Shaping a minibinder against a tail fiber assembly protein

The binder covered a patch of the Enterobacterales tail fiber assembly protein made largely of short helices and loops, where aromatic and aliphatic side chains lay among polar and acidic ones. The binder itself was a helical chain of 79 residues. All structures and outcomes described here were computed, and none was tested in the laboratory.

Target sequence: MQQNIKNFSRGEPVTVEQIELAKHNVLFLFSEDGQDWYESQKLFSADSIKFTYDNDRVIRSISKDVSMLWPENLSVAEVPDTTANRRADIRGEWIFDGNKITPRIYTVEELKKQTEAKKQTLLADAETVIAPLERAVRLEMATEEEIRRLDAWERYSVLLNRTDESTREWPPRPE

Starting binder: GREEFYRQANQIIDKVSEQFREAGMSESVLEKARELGREHAKEMIKGLSDEELDKISELLLKKLPNQLVNLFQLVAKSQ

Predicted starting complex, target first:
Amino acid sequence: MQQNIKNFSRGEPVTVEQIELAKHNVLFLFSEDGQDWYESQKLFSADSIKFTYDNDRVIRSISKDVSMLWPENLSVAEVPDTTANRRADIRGEWIFDGNKITPRIYTVEELKKQTEAKKQTLLADAETVIAPLERAVRLEMATEEEIRRLDAWERYSVLLNRTDESTREWPPRPE
Amino acid sequence: GREEFYRQANQIIDKVSEQFREAGMSESVLEKARELGREHAKEMIKGLSDEELDKISELLLKKLPNQLVNLFQLVAKSQ
């Protein structure tokens, strides 16, 4: 049976053994249906891919060894170890829909934030190139090559500013 | 005794550290996490007599790997 155990969180020890361990700096997690994380690990198949996912169903950690997961404020599930499932990583690009792992589909607002963040990074990179070239031109110390390079990078910067989530393509970086 | 507990704890710390290294964690983060892992193991047995330690050490060592996974992940997030 493919395990999917939901919403582990820090909890108070209950059994005598748990209480004794807790005195010695051992932390406990319990799922929303009351399962102890240490005991729950035994339920998972040895051959499967195990992973944690958050409330947005985004995969946050992955391992074939379930003991390498610490699902605090997360859920834990498993899927068969197939080529398709091995594509998943922990970069926030993969979700679990309750049955299988699929690529994450971002909302319009999330896409806008991603685009704006990348735009700001690329604009900052461009400014590090443009500033010294612009100074060289202003001081009449620029070579012909530096003048052409400045023009290319300024055009790139203009195109970057025009980029949004709808255009989907970033202008190519100049040399 | 205490030395045997620490010897086994260090073996577990090294094993967990190697698994995180294979998953791509940098050596600087690993070194910090191992140091904190050793401190965690020390706190687990703080104040125990040798007799008390003998009674509980096996149980503590069984739980240590999962505690270390939590700790290594916390250190990685702080970097």

In the starting model, the binder's first helix rested on target M68, and its second met target H24 and N25. Its third helix ran from target E17 and L21, past V26, L27 and Y38, to W70. Each design was made from the current lead, initially this starting binder, and compared with it.

The mutation K63→N, in the third helix, came out far behind in the prediction. The lysine had lain against target L21, V26 and Y38, whereas asparagine reached only L21, and binder H40 also lost its hydrogen bonds to target N25. A short, polar side chain probably could not cover this hydrophobic patch as the long carbon stem of lysine had.

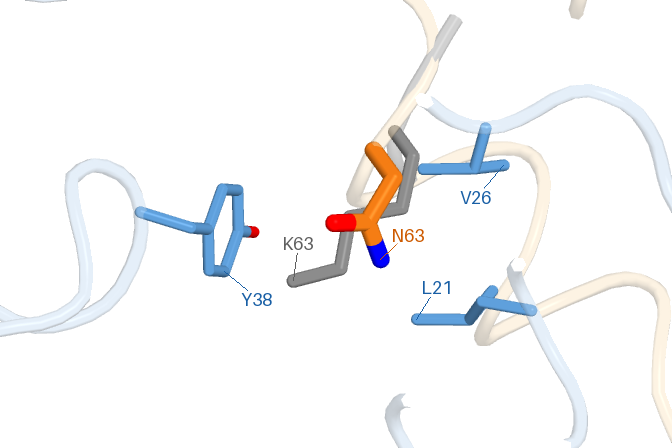
K63→N beside target L21, V26 and Y38, with the old side chain in gray, the new one in orange and target residues in blue. Dashes in these pictures mark polar contacts in a single prediction; the description keeps to bonds found in a majority of the models.

With L48→N in a loop and I56→R in the third helix, the modelled interface deteriorated. Leucine had packed against target H24, which asparagine only grazed. Isoleucine had contacted target E20 and H24, and arginine formed a salt bridge with the former and a hydrogen bond with the latter. These polar gains may not have repaid the loss of hydrophobic cover around H24, although neither mutation could be blamed individually.

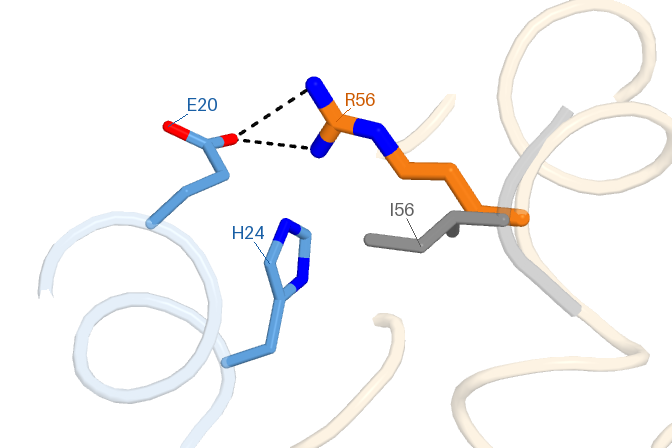
I56→R with target E20 and H24, the old binder laid onto the new pose.

N70→E, farther along the third helix, was inferior by the score. Asparagine had hydrogen-bonded to target W70. Glutamate still packed there, and added contact with target L27 and a salt bridge to R10, but it gave up the hydrogen bond and lay near the like charge of target E72. That repulsion, or the accompanying loss of hydrogen bonds from binder H40 to target N25, may have outweighed the gains.

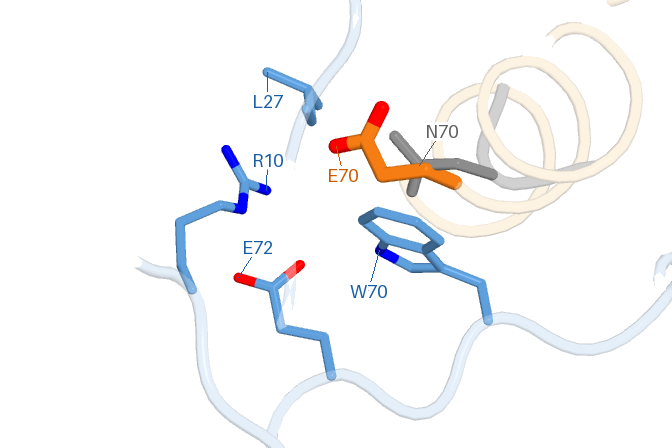
N70→E among target R10, L27, W70 and E72.

H40→V, in the second helix, came out level with the current lead and was not kept. Histidine had packed against target N25 and hydrogen-bonded to its side chain and backbone, while valine made no lasting contact. The histidine's interactions therefore seemed to contribute little overall.

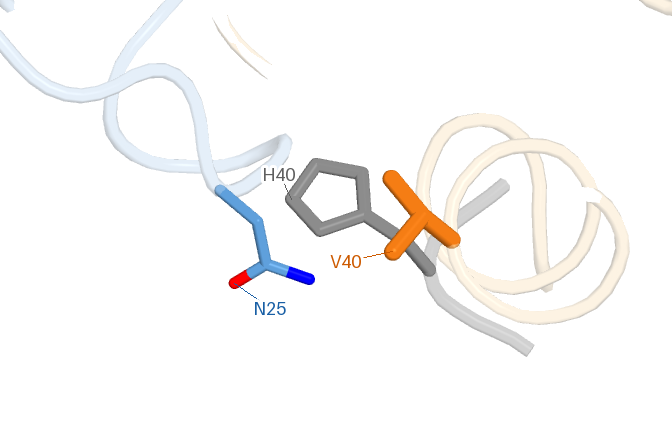
H40→V near target N25.

H40→Y was superior by the score and became the current lead. Tyrosine retained the packing against target N25 and the hydrogen bond to its backbone, but lost the bond to its side chain. A larger aromatic ring may have fitted this loop better, though the contacts alone did not explain the gain.

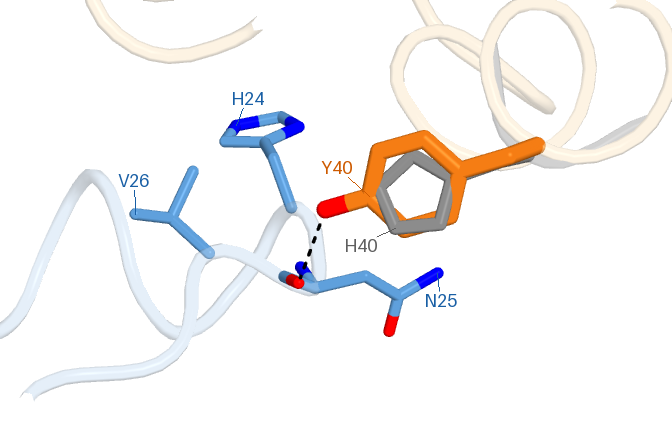
H40→Y beside target H24, N25 and V26.

Q73→H, late in the third helix, left the prediction essentially unchanged. Glutamine had only brushed target M68 and W70, and histidine formed a hydrogen bond to the backbone of M68. An added bond at this margin of the interface apparently counted for little, and the binder kept Q73.

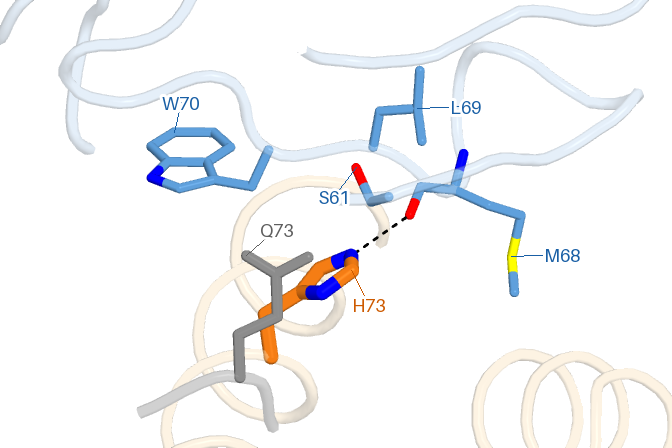
Q73→H near target M68, L69 and W70.

When L48→A was combined with K63→R, the modelled interface improved, and both were carried forward. Alanine largely gave up the leucine's contact with target H24. Arginine preserved the lysine's packing on target L21, V26 and Y38, extended it to F28 and formed a salt bridge with D36. A long side chain with a charged tip plausibly suited a hydrophobic patch rimmed by acids, but the mutations were not tested separately, so the credit belonged to the pair.

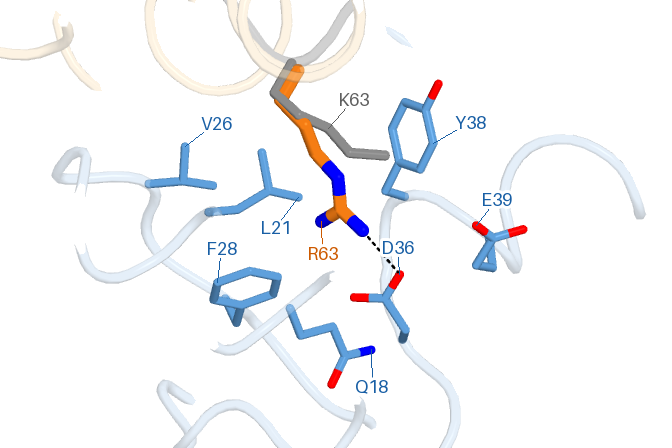
K63→R among target L21, V26, F28, D36 and Y38.

N66→S, in the third helix, came out ahead in the prediction and gave the next lead. Asparagine had hydrogen-bonded to target Q41 and the backbone of S67, and packed on W70. Serine kept these interactions and added hydrogen bonds to target W37 and the backbone of L69, along with a main-chain bond to S67. Its small size probably let the helix settle closer to the target loop. In the first helix, binder K15 and V16 gained contact with target M68 as binder F20 lost it.

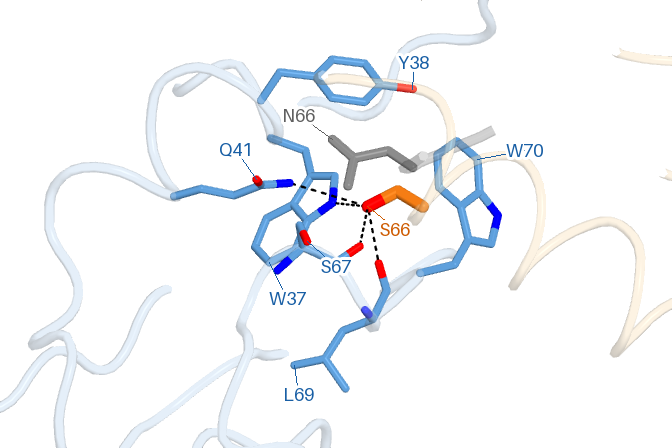
N66→S among target W37, Q41, S67, L69 and W70.

The pair M44→Q and L59→P was indistinguishable from the current lead by the score and was set aside. In the second helix, glutamine kept the methionine's main-chain hydrogen bond to target H24 and added a bond to that residue's backbone. In the third, proline lost the leucine's packing on target E17 and scarcely reached L21. Proline often disrupts helices, yet no net cost appeared here.

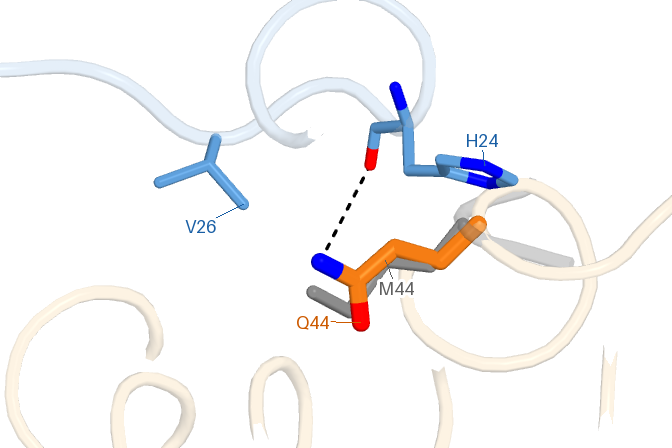
M44→Q beside target H24 and V26.

L59→N with R63→M also drew level in the prediction and was not adopted. Asparagine replaced packing on target E17 with a hydrogen bond, and touched L21. Methionine lost the arginine's salt bridges, which in the current lead went to target E17 and E39, but covered L21, V26, F28 and Y38. Set beside K63→N, this suggested that reach and packing mattered more than charge at binder position 63, although the mutation at 59 might have compensated.

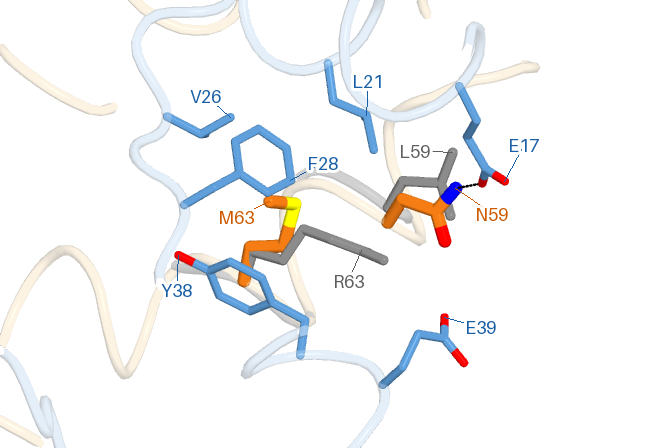
R63→M and L59→N with target E17, L21, V26, F28, Y38 and E39.

Under L60→K and Q67→F, both in the third helix, the modelled interface deteriorated sharply. Lysine packed on target H24 as leucine had. Glutamine had lain against target V26 and L27 and hydrogen-bonded to Y38 and the backbone of L27, whereas phenylalanine held no stable contact. The second helix also lost packing on target N25 and a hydrogen bond to H24. A bulky ring unable to replace the glutamine's hydrogen bonds was the likelier cause, but a cost from the lysine could not be excluded.

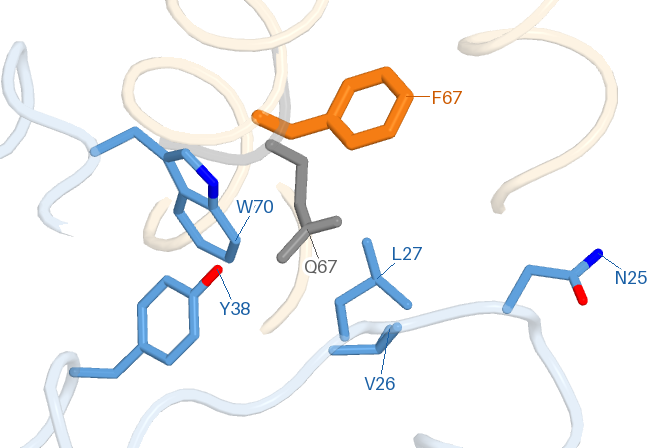
Q67→F near target V26, L27, Y38 and W70.

K15→L, in the first helix, made no appreciable difference to the score. Lysine had formed a salt bridge with target D65 and packed on M68, while leucine hardly reached M68. The salt bridge thus appeared dispensable, though K15 stayed in the lead.

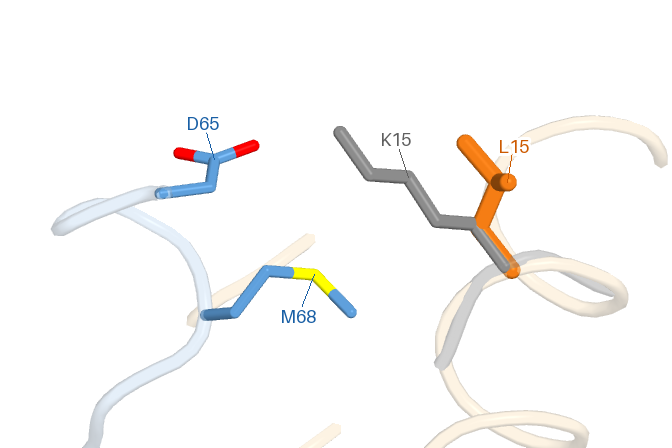
K15→L with target D65 and M68.

A23→M in the first helix and E43→K in the second together left the modelled interface no better and no worse. Methionine, like alanine, only skimmed target I90. Lysine turned the glutamate's faint contact with target N25 into a main-chain hydrogen bond, which needs no particular side chain. Neither mutation was retained.

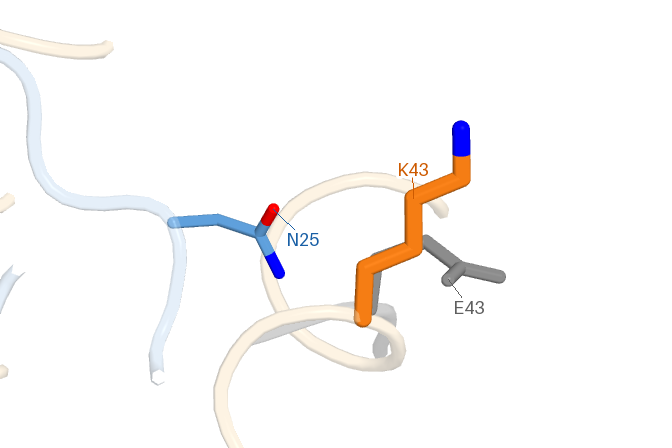
E43→K beside target N25.

Y40→F came out about even with the current lead, which kept its tyrosine. Phenylalanine still packed against target N25 but made no hydrogen bond to its backbone. The earlier gain at this position therefore probably owed more to the ring than to the hydroxyl.

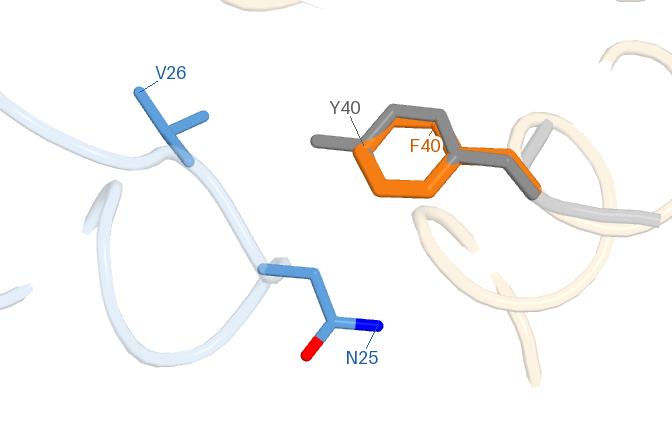
Y40→F beside target N25 and V26.

E3→R, at the start of the first helix, was neutral by the score and was not kept. Neither side chain made sustained contact with the target, which presumably explained the indifference to a reversed charge.

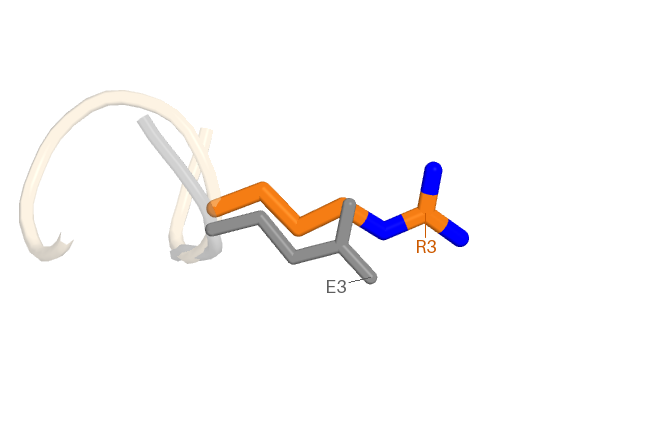
E3→R, with no target residue close enough to be drawn.

M44→Q on its own neither gained nor lost ground in the prediction and was dropped. Glutamine again kept the main-chain bond to target H24 and added a bond to its backbone, while binder R63 slipped off target V26. Since the mutation was neutral alone, it had probably not hidden a large penalty from L59→P.

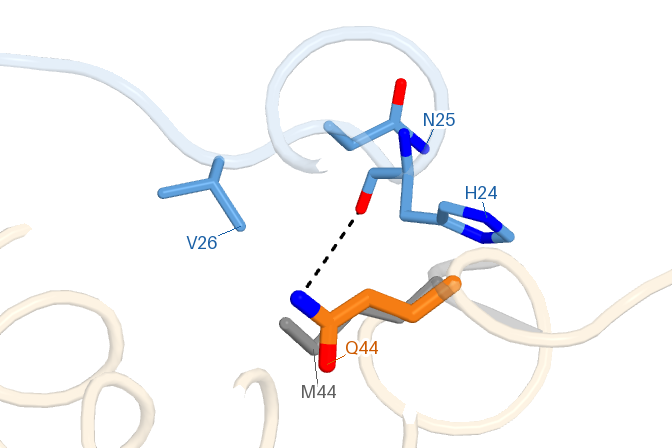
M44→Q beside target H24, N25 and V26.

The best design overall was thus the one produced by N66→S, which also carried H40→Y, L48→A and K63→R. It came out far ahead of the starting binder in the prediction, and its interface was modelled with confidence.

Final binder: GREEFYRQANQIIDKVSEQFREAGMSESVLEKARELGREYAKEMIKGASDEELDKISELLLKRLPSQLVNLFQLVAKSQ

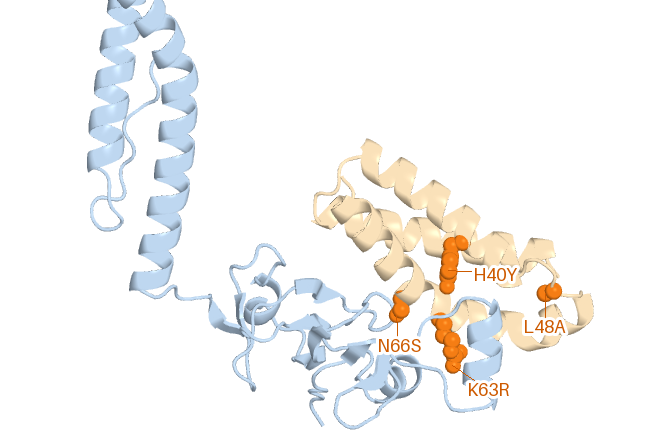
The final complex, with the target in pale blue, the binder in pale orange and side chains that differ from the start as orange spheres.

Taken together, the predictions favored an interface carried mainly by the binder's third helix. They preferred a long side chain at position 63 to cover target L21, V26 and Y38, with charge apparently optional, and a small hydrogen-bonding serine at 66 beside target W37, Q41 and the S67 loop. They supported keeping glutamine at 67 against target L27 and Y38, asparagine at 70 against target W70 and, less certainly, hydrophobic residues at 56 and 60 over target H24. In the second helix, they favored tyrosine or phenylalanine at 40 against target N25. They disfavored a short polar residue at 63 and an acid at 70 near target E72, as well as the pairings of N48 with R56 and K60 with F67. Extra hydrogen bonds or salt bridges at the margins of the site offered little predicted benefit.